Refining a nanobody against a Legionella CxxH/CxxC protein

The target was a small CxxH/CxxC protein from Legionella, or possibly one domain of it. The site considered here comprised strands near the two ends of its chain, the adjoining loops and part of a helix.

Target sequence: MGLYDSLLVHCKCGNEIELQSEAGNCAMYLYNIEECPLEILIDLEKEEHYCDRCNKGFFIKVQHSAHLLWN

The starting binder was a nanobody of 122 residues: EVQLQASGGGLVQAGGSLRLSCAASGSDSSIASMAWYRQSPGKERELVAKSEYGYTYYADSVKGRFTISNDAAKNTVDLQMNSLKPEDTAVYYCNAGVLTYHTRVYIEERVWGQGTQVTVSS

Predicted starting complex, target first:
């Protein structure tokens, strides 16, 4: 079985960055942001990442919203 | 794209003052924070001062002596450094947290300026 899954992010310099996470099914899946399971996105929030071409550092933060639910 | 330009370094005697400036260009992005870091030879880069959403943070070693501020006339974020000590000698870097929004996430990119040397002689 695979060791991780990956989120692919595009740097402004044009490089495609692969961010690896063990928080998902670990089946060597490649995801874009829209398709990525939430648990992988939350796992990747924990640390700064960087582009291996231009060396820019960045964080990924999950956008949260709250809604009122009436009974 | 945000680009940062730091300036204002130099040689100063202990007890003196310097004002560093960090100019940001490429204004179509959201800037979440501005910060000053410094690095002495053989040491890790350390946070000196940060301004984020109206809150400020200072390292204990500079608190009361350094002040971070915006200069709207120059469109800069400045670091006023007073009562300088030889241990303040370092290369100073400015840094910005720049936000890019997507449907499910936002990306905070760390953008660094070139360093400016500050040397404090006794």

Residues are numbered sequentially along each chain, not by an antibody scheme. Every structure and outcome below was computed, and none was measured in a laboratory. At each step, mutations were made in the working design, the best so far, and the variant was compared with it. The model could not place the starting nanobody on the target with confidence.

Step 1. The paired mutations R104->F and Y106->D, in the binder's CDR3 loop, came out behind in the prediction. They exchanged a positive charge for an aromatic ring at one position and a ring for a negative charge at the other. Neither design had a reliable placement, so no contact explained the decline, and the two effects could not be separated.

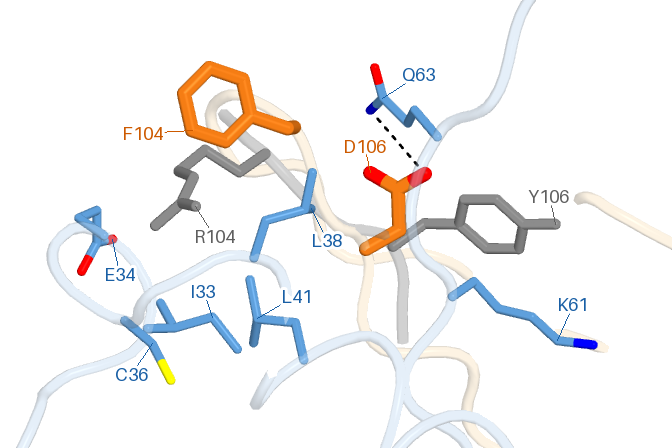
R104->F and Y106->D near target I33, E34, C36, K61 and Q63, with old side chains in gray, new ones in orange and target residues in blue. In every panel, a dashed line is a polar contact in that particular model; the discussion ignores those that don't recur across predictions.

Step 2. With V105->T in CDR3, the binder scored below the working design. Threonine has nearly the shape of valine but carries a hydroxyl in place of a methyl group. The position may therefore have preferred a nonpolar side chain, although both complexes were too uncertain to show why.

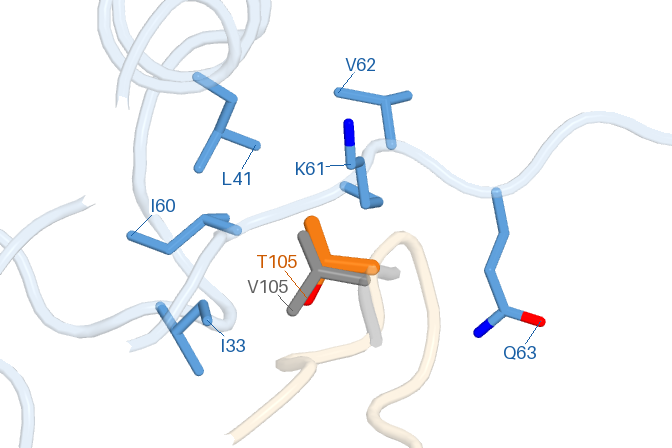
V105->T with target I33, L41, I60 and V62.

Step 3. The CDR3 mutation I107->T left the prediction about level. It made the side chain smaller and more polar, but with the binding geometry unresolved before and after, the tie said little about what this position needed. Isoleucine stayed.

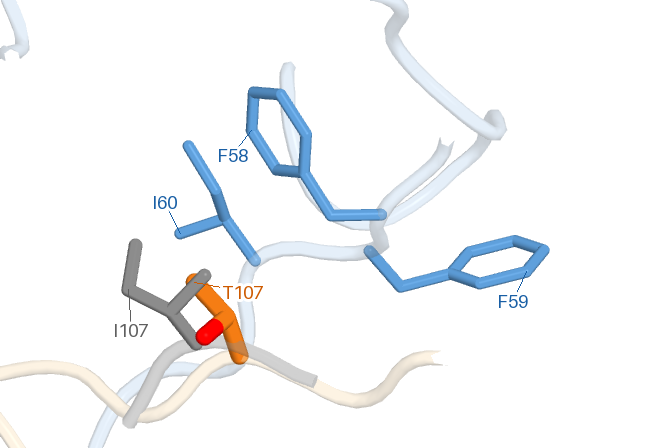
I107->T beside target F58, F59 and I60.

Step 4. R104->Y, made alone in CDR3, was inferior by the score. Tyrosine lacks the charge, flexibility and multiple hydrogen-bond donors of arginine. Any of these might have mattered, but there were no dependable contacts to compare.

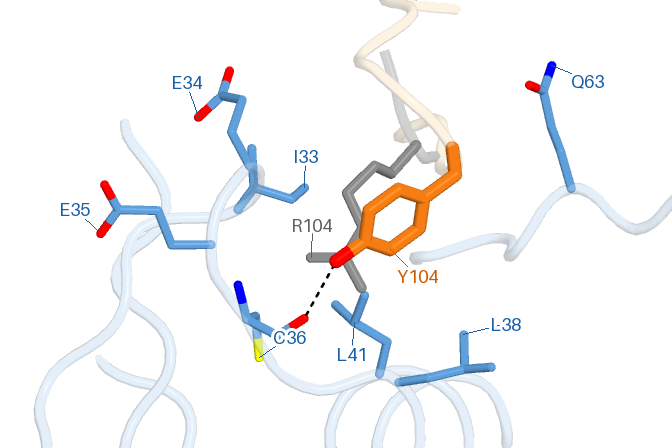
R104->Y with target I33, E34, C36 and Q63.

Step 5. Combining R104->L with Y106->N in CDR3 made the nanobody less likely to bind, by the model. Leucine removed the charge and asparagine removed the ring. The complex remained unresolved and neither mutation could be singled out, so the starting sequence was still the working design.

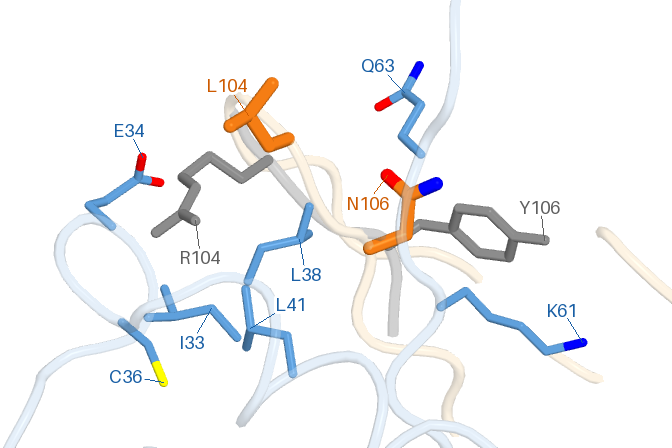
R104->L and Y106->N near target I33, E34, K61 and Q63.

Step 6. H102->Y, also in CDR3, came out ahead in the prediction. For the first time the nanobody took up a credible position on the target. The new tyrosine lay against target I33 and E34 and made a hydrogen bond involving the backbone with target Q63. Its larger ring plausibly covered the isoleucine and the nonpolar stem of the glutamate better than histidine could, helping to seat the loop. This variant became the working design.

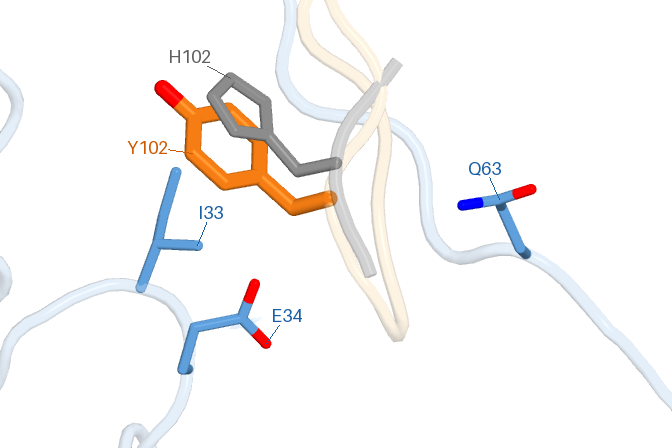
H102->Y with target I33, E34 and Q63.

Step 7. Shortening a CDR3 side chain by E109->D gave a variant that scored below the working design. The glutamate had formed salt bridges with target K12 and K56 and rested against K56, whereas the aspartate only grazed target K12, G57 and F58. Binder S29 also lost its hydrogen bond to target K12. In this version of the loop, the shorter acid apparently could not reach the lysines.

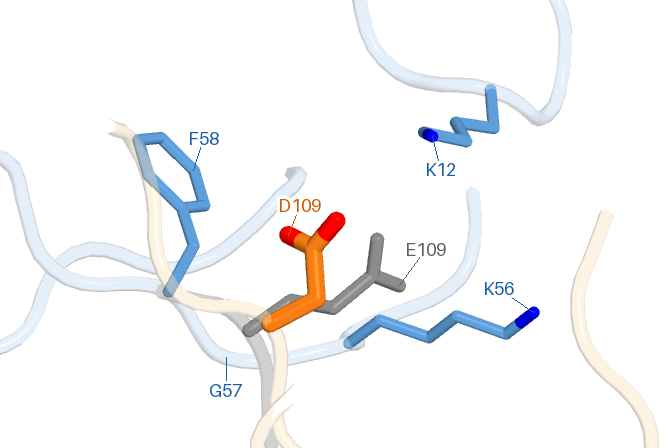
E109->D among target K12, K56, G57 and F58.

Step 8. R110->Q, toward the end of CDR3, scored about the same as the working design. Glutamine preserved the main-chain hydrogen bond to target G57 and added packing against G57 and F59. Meanwhile, binder S29 and T100 lost their hydrogen bonds to target K12. Gains and losses may have cancelled, and the mutation was not adopted at this step.

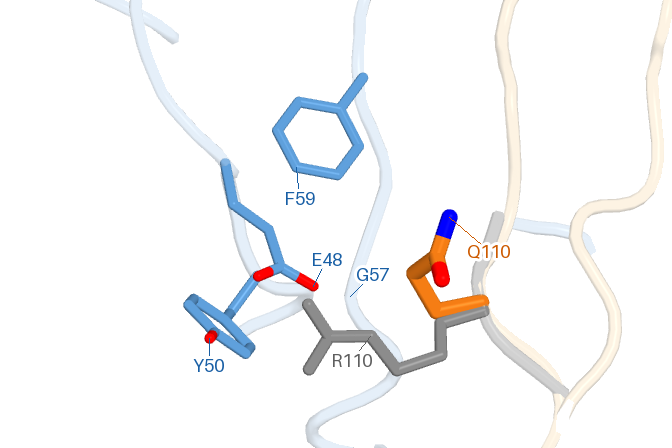
R110->Q near target G57 and F59.

Step 9. S27->Y in CDR1, together with T103->S in CDR3, was inferior by the score. Binder S27 had only brushed target K12, but T103 had held target E34 through two hydrogen bonds, one involving the backbone. The variant could no longer be placed reliably. Removing threonine's methyl group may have loosened the loop, or the bulky tyrosine may have interfered; the pair did not distinguish these possibilities.

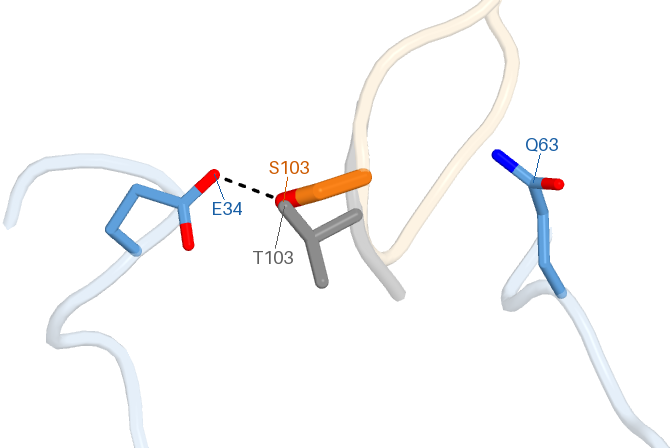
T103->S with target E34 and Q63.

Step 10. By the model, R104->H in CDR3 made binding less likely. The arginine had hydrogen-bonded to the backbone of target I33, E34 and C36, while its own main chain paired with that of target Q63. With histidine, the model lost confidence in the complex. A long, positive side chain with several donors is well suited to a cluster of backbone carbonyls. That role would also explain why the variants with phenylalanine, tyrosine and leucine here had fallen behind, though two of them carried a second mutation.

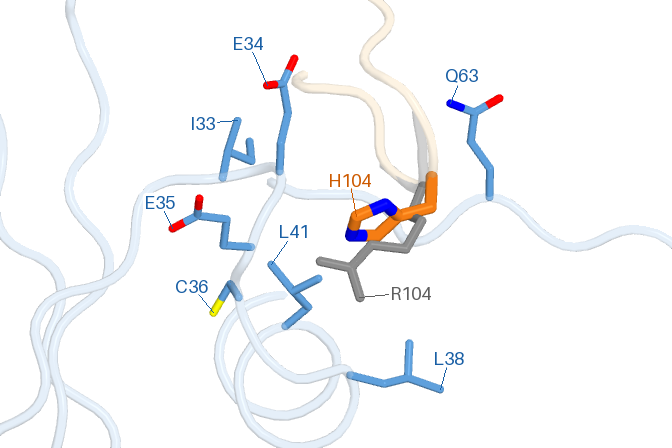
R104->H beside target I33, E34, C36 and Q63.

Step 11. Removing a CDR3 side chain by R110->G made no appreciable difference to the prediction. The main-chain hydrogen bond to target G57 gave way to a faint contact, and binder E109 lost its salt bridge with target K56. The tie suggested that this end of the interface tolerated some loosening. The working design was unchanged.

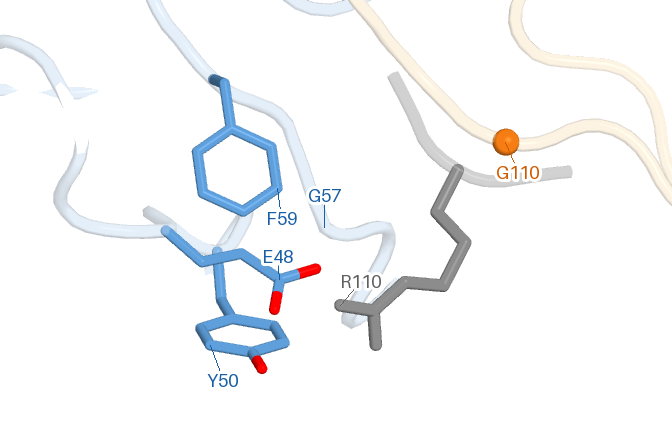
R110->G near target G57 and F59.

Step 12. The double mutation M34->R in CDR1 and Y106->I in CDR3 came out behind in the prediction. Binder M34 had made no consistent contact with the target, while Y106 had paired its backbone with target K61 and lain against K61 and Q63. The variant had no dependable placement. The methionine at this position usually points into a nanobody's core, where a charge would be disruptive, but this step alone could not assign the loss to either mutation.

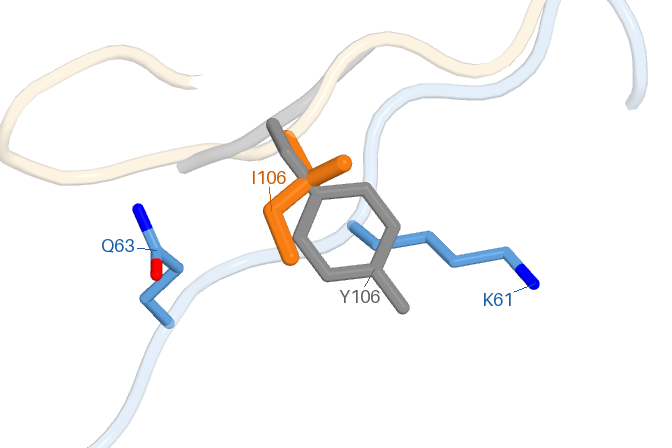
Y106->I with target K61 and Q63.

Step 13. L99->P, early in CDR3, was superior by the score. Neither leucine nor proline touched the target consistently, so the effect appeared to be indirect. Binder I107 gained packing against target I60, and E52 in CDR2 gained a salt bridge with target K61. Less favorably, binder K50 came close to that same lysine, and binder S29 and T100 lost their hydrogen bonds to target K12. Proline restricts backbone rotation and may have held the loop in a shape that better matched the target strand. It joined Y102 in the working design.

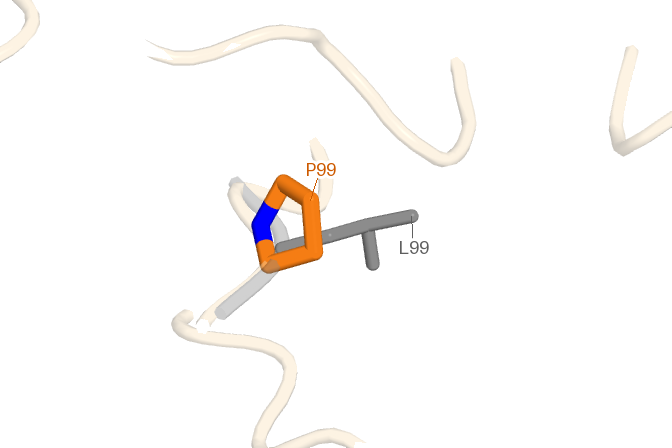
L99->P, with no target residue close enough to be drawn.

Step 14. Y106->I, this time alone in CDR3, came out level with the working design. Isoleucine kept the backbone hydrogen bond with target K61 and the packing against Q63, but gave up packing against K61. The close approach of binder K50 to target K61 also disappeared. The ring thus seemed dispensable, perhaps because isoleucine also suits an extended strand. This cast suspicion on M34->R in step 12, although that variant had lacked P99. Tyrosine was retained.

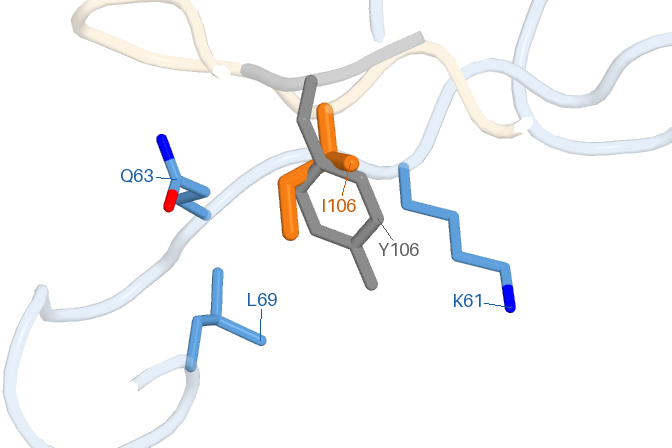
Y106->I near target K61, Q63 and L69.

Step 15. Together, the CDR3 mutations E109->D and R110->Q scored above the working design. The aspartate kept the salt bridge with target K12 and the packing against K56, but not the salt bridge with K56. The glutamine did what arginine had been doing in this design, bonding to the backbone of target G57 and resting on G57 and F59. These contacts did not explain the gain. Separately, the mutations had come out behind (step 7) and level (step 8), so the benefit may have depended on their pairing, on the proline introduced since, or on both. Both were carried forward.

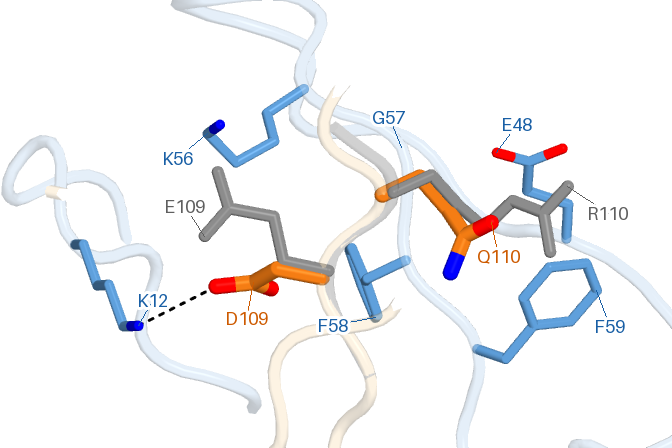
E109->D and R110->Q with target K12, K56, G57 and F59.

Step 16. With Y106->F and I107->N in CDR3, the binder came out far behind in the prediction. Y106 had paired with the backbone of target K61 and leaned on K61 and Q63, while I107 had nestled against target I33, F58 and I60. No trustworthy complex remained. Since position 106 had tolerated isoleucine, the likelier cause was a polar asparagine facing that hydrophobic patch, though it was not tested alone. The tie with threonine in step 3 had come before the loop was seated, and threonine also keeps the branched shape that asparagine lacks.

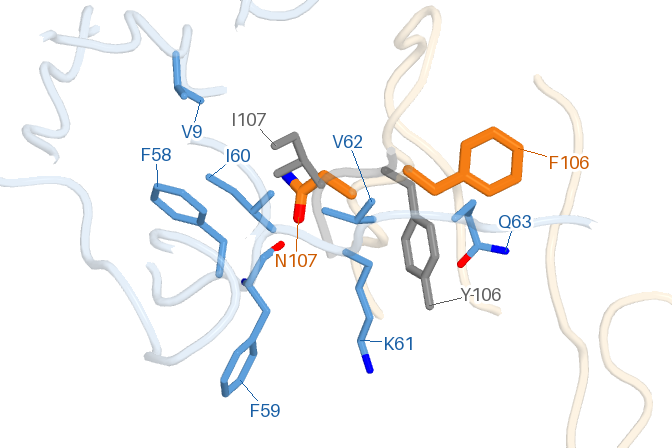
Y106->F and I107->N along target F58, F59, I60, K61 and Q63.

Step 17. S30->N in CDR1 neither raised nor lowered the score appreciably. Serine had made no lasting contact, and the larger asparagine reached target L68. A polar amide against a leucine outside the main site probably offered little, and the mutation was not kept.

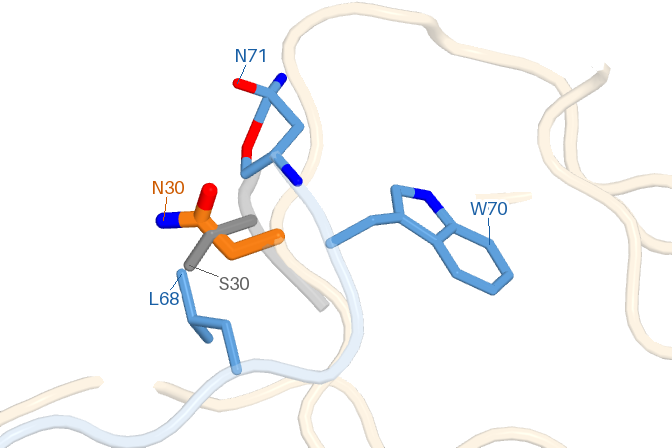
S30->N near target L68, W70 and N71.

Step 18. The CDR3 mutation E108->F left the nanobody about as likely to bind, by the model. Phenylalanine kept the backbone hydrogen bond with target F59 and the packing against K61, and added packing against F59, but could not form the glutamate's salt bridge with K61. Binder E52 lost its bridge to that lysine as well, and binder K50 moved away from it. Binder Y101 lost contact with target Q63, while binder D109 gained a salt bridge with target K56. The trade appeared roughly even, and glutamate stayed.

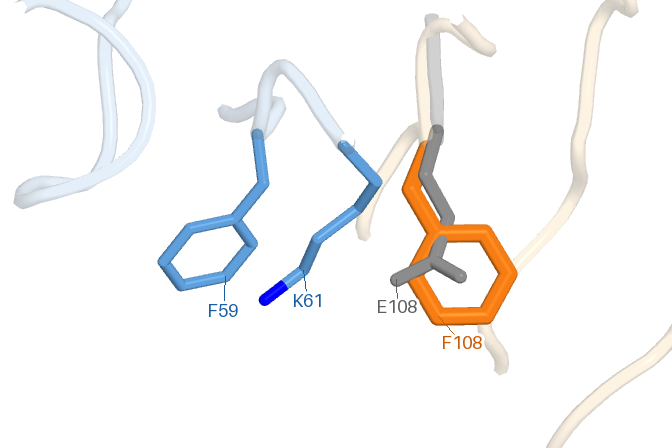
E108->F with target F59 and K61.

The best design was the one from step 15, carrying L99->P, H102->Y, E109->D and R110->Q. It scored far above the starting nanobody, although its predicted interface was only moderately confident.

Final sequence: EVQLQASGGGLVQAGGSLRLSCAASGSDSSIASMAWYRQSPGKERELVAKSEYGYTYYADSVKGRFTISNDAAKNTVDLQMNSLKPEDTAVYYCNAGVPTYYTRVYIEDQVWGQGTQVTVSS

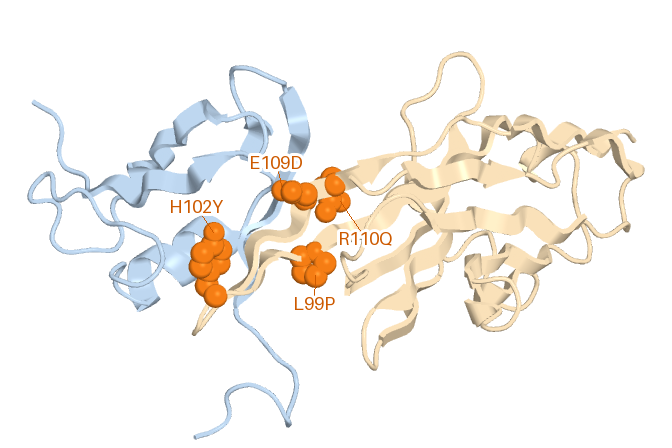
The whole final complex, with the target in pale blue, the binder in pale orange and the side chains that differ from the start as orange spheres.

For this target, the predictions favored an extended CDR3 lying along the strand, with the backbone of binder residues 104, 106, 108 and 110 bonded to target Q63, K61, F59 and G57, respectively. Between these, they favored branched hydrophobic side chains: binder V105 against target I33, L41, I60, K61 and V62, and binder I107 against target I33, F58 and I60. At the target loop around E34, the preferred binder residues were tyrosine at 102 for packing, threonine at 103 for hydrogen bonds and arginine at 104 to reach the backbone. Proline at binder position 99 helped without steady contact.

Binder acids complemented the target's lysines, with D109 at K12, E1 at K56, and E52 and E108 at K61, although the bridges to K61 could be traded for packing. Aspartate at 109 was favored only in the company of binder P99 and Q110. Binder positions 30, 106, 108 and 110 allowed some variation. The predictions argued against replacing binder R104 or making position 105 polar and, less directly, against asparagine at 107 or a charge at binder position 34.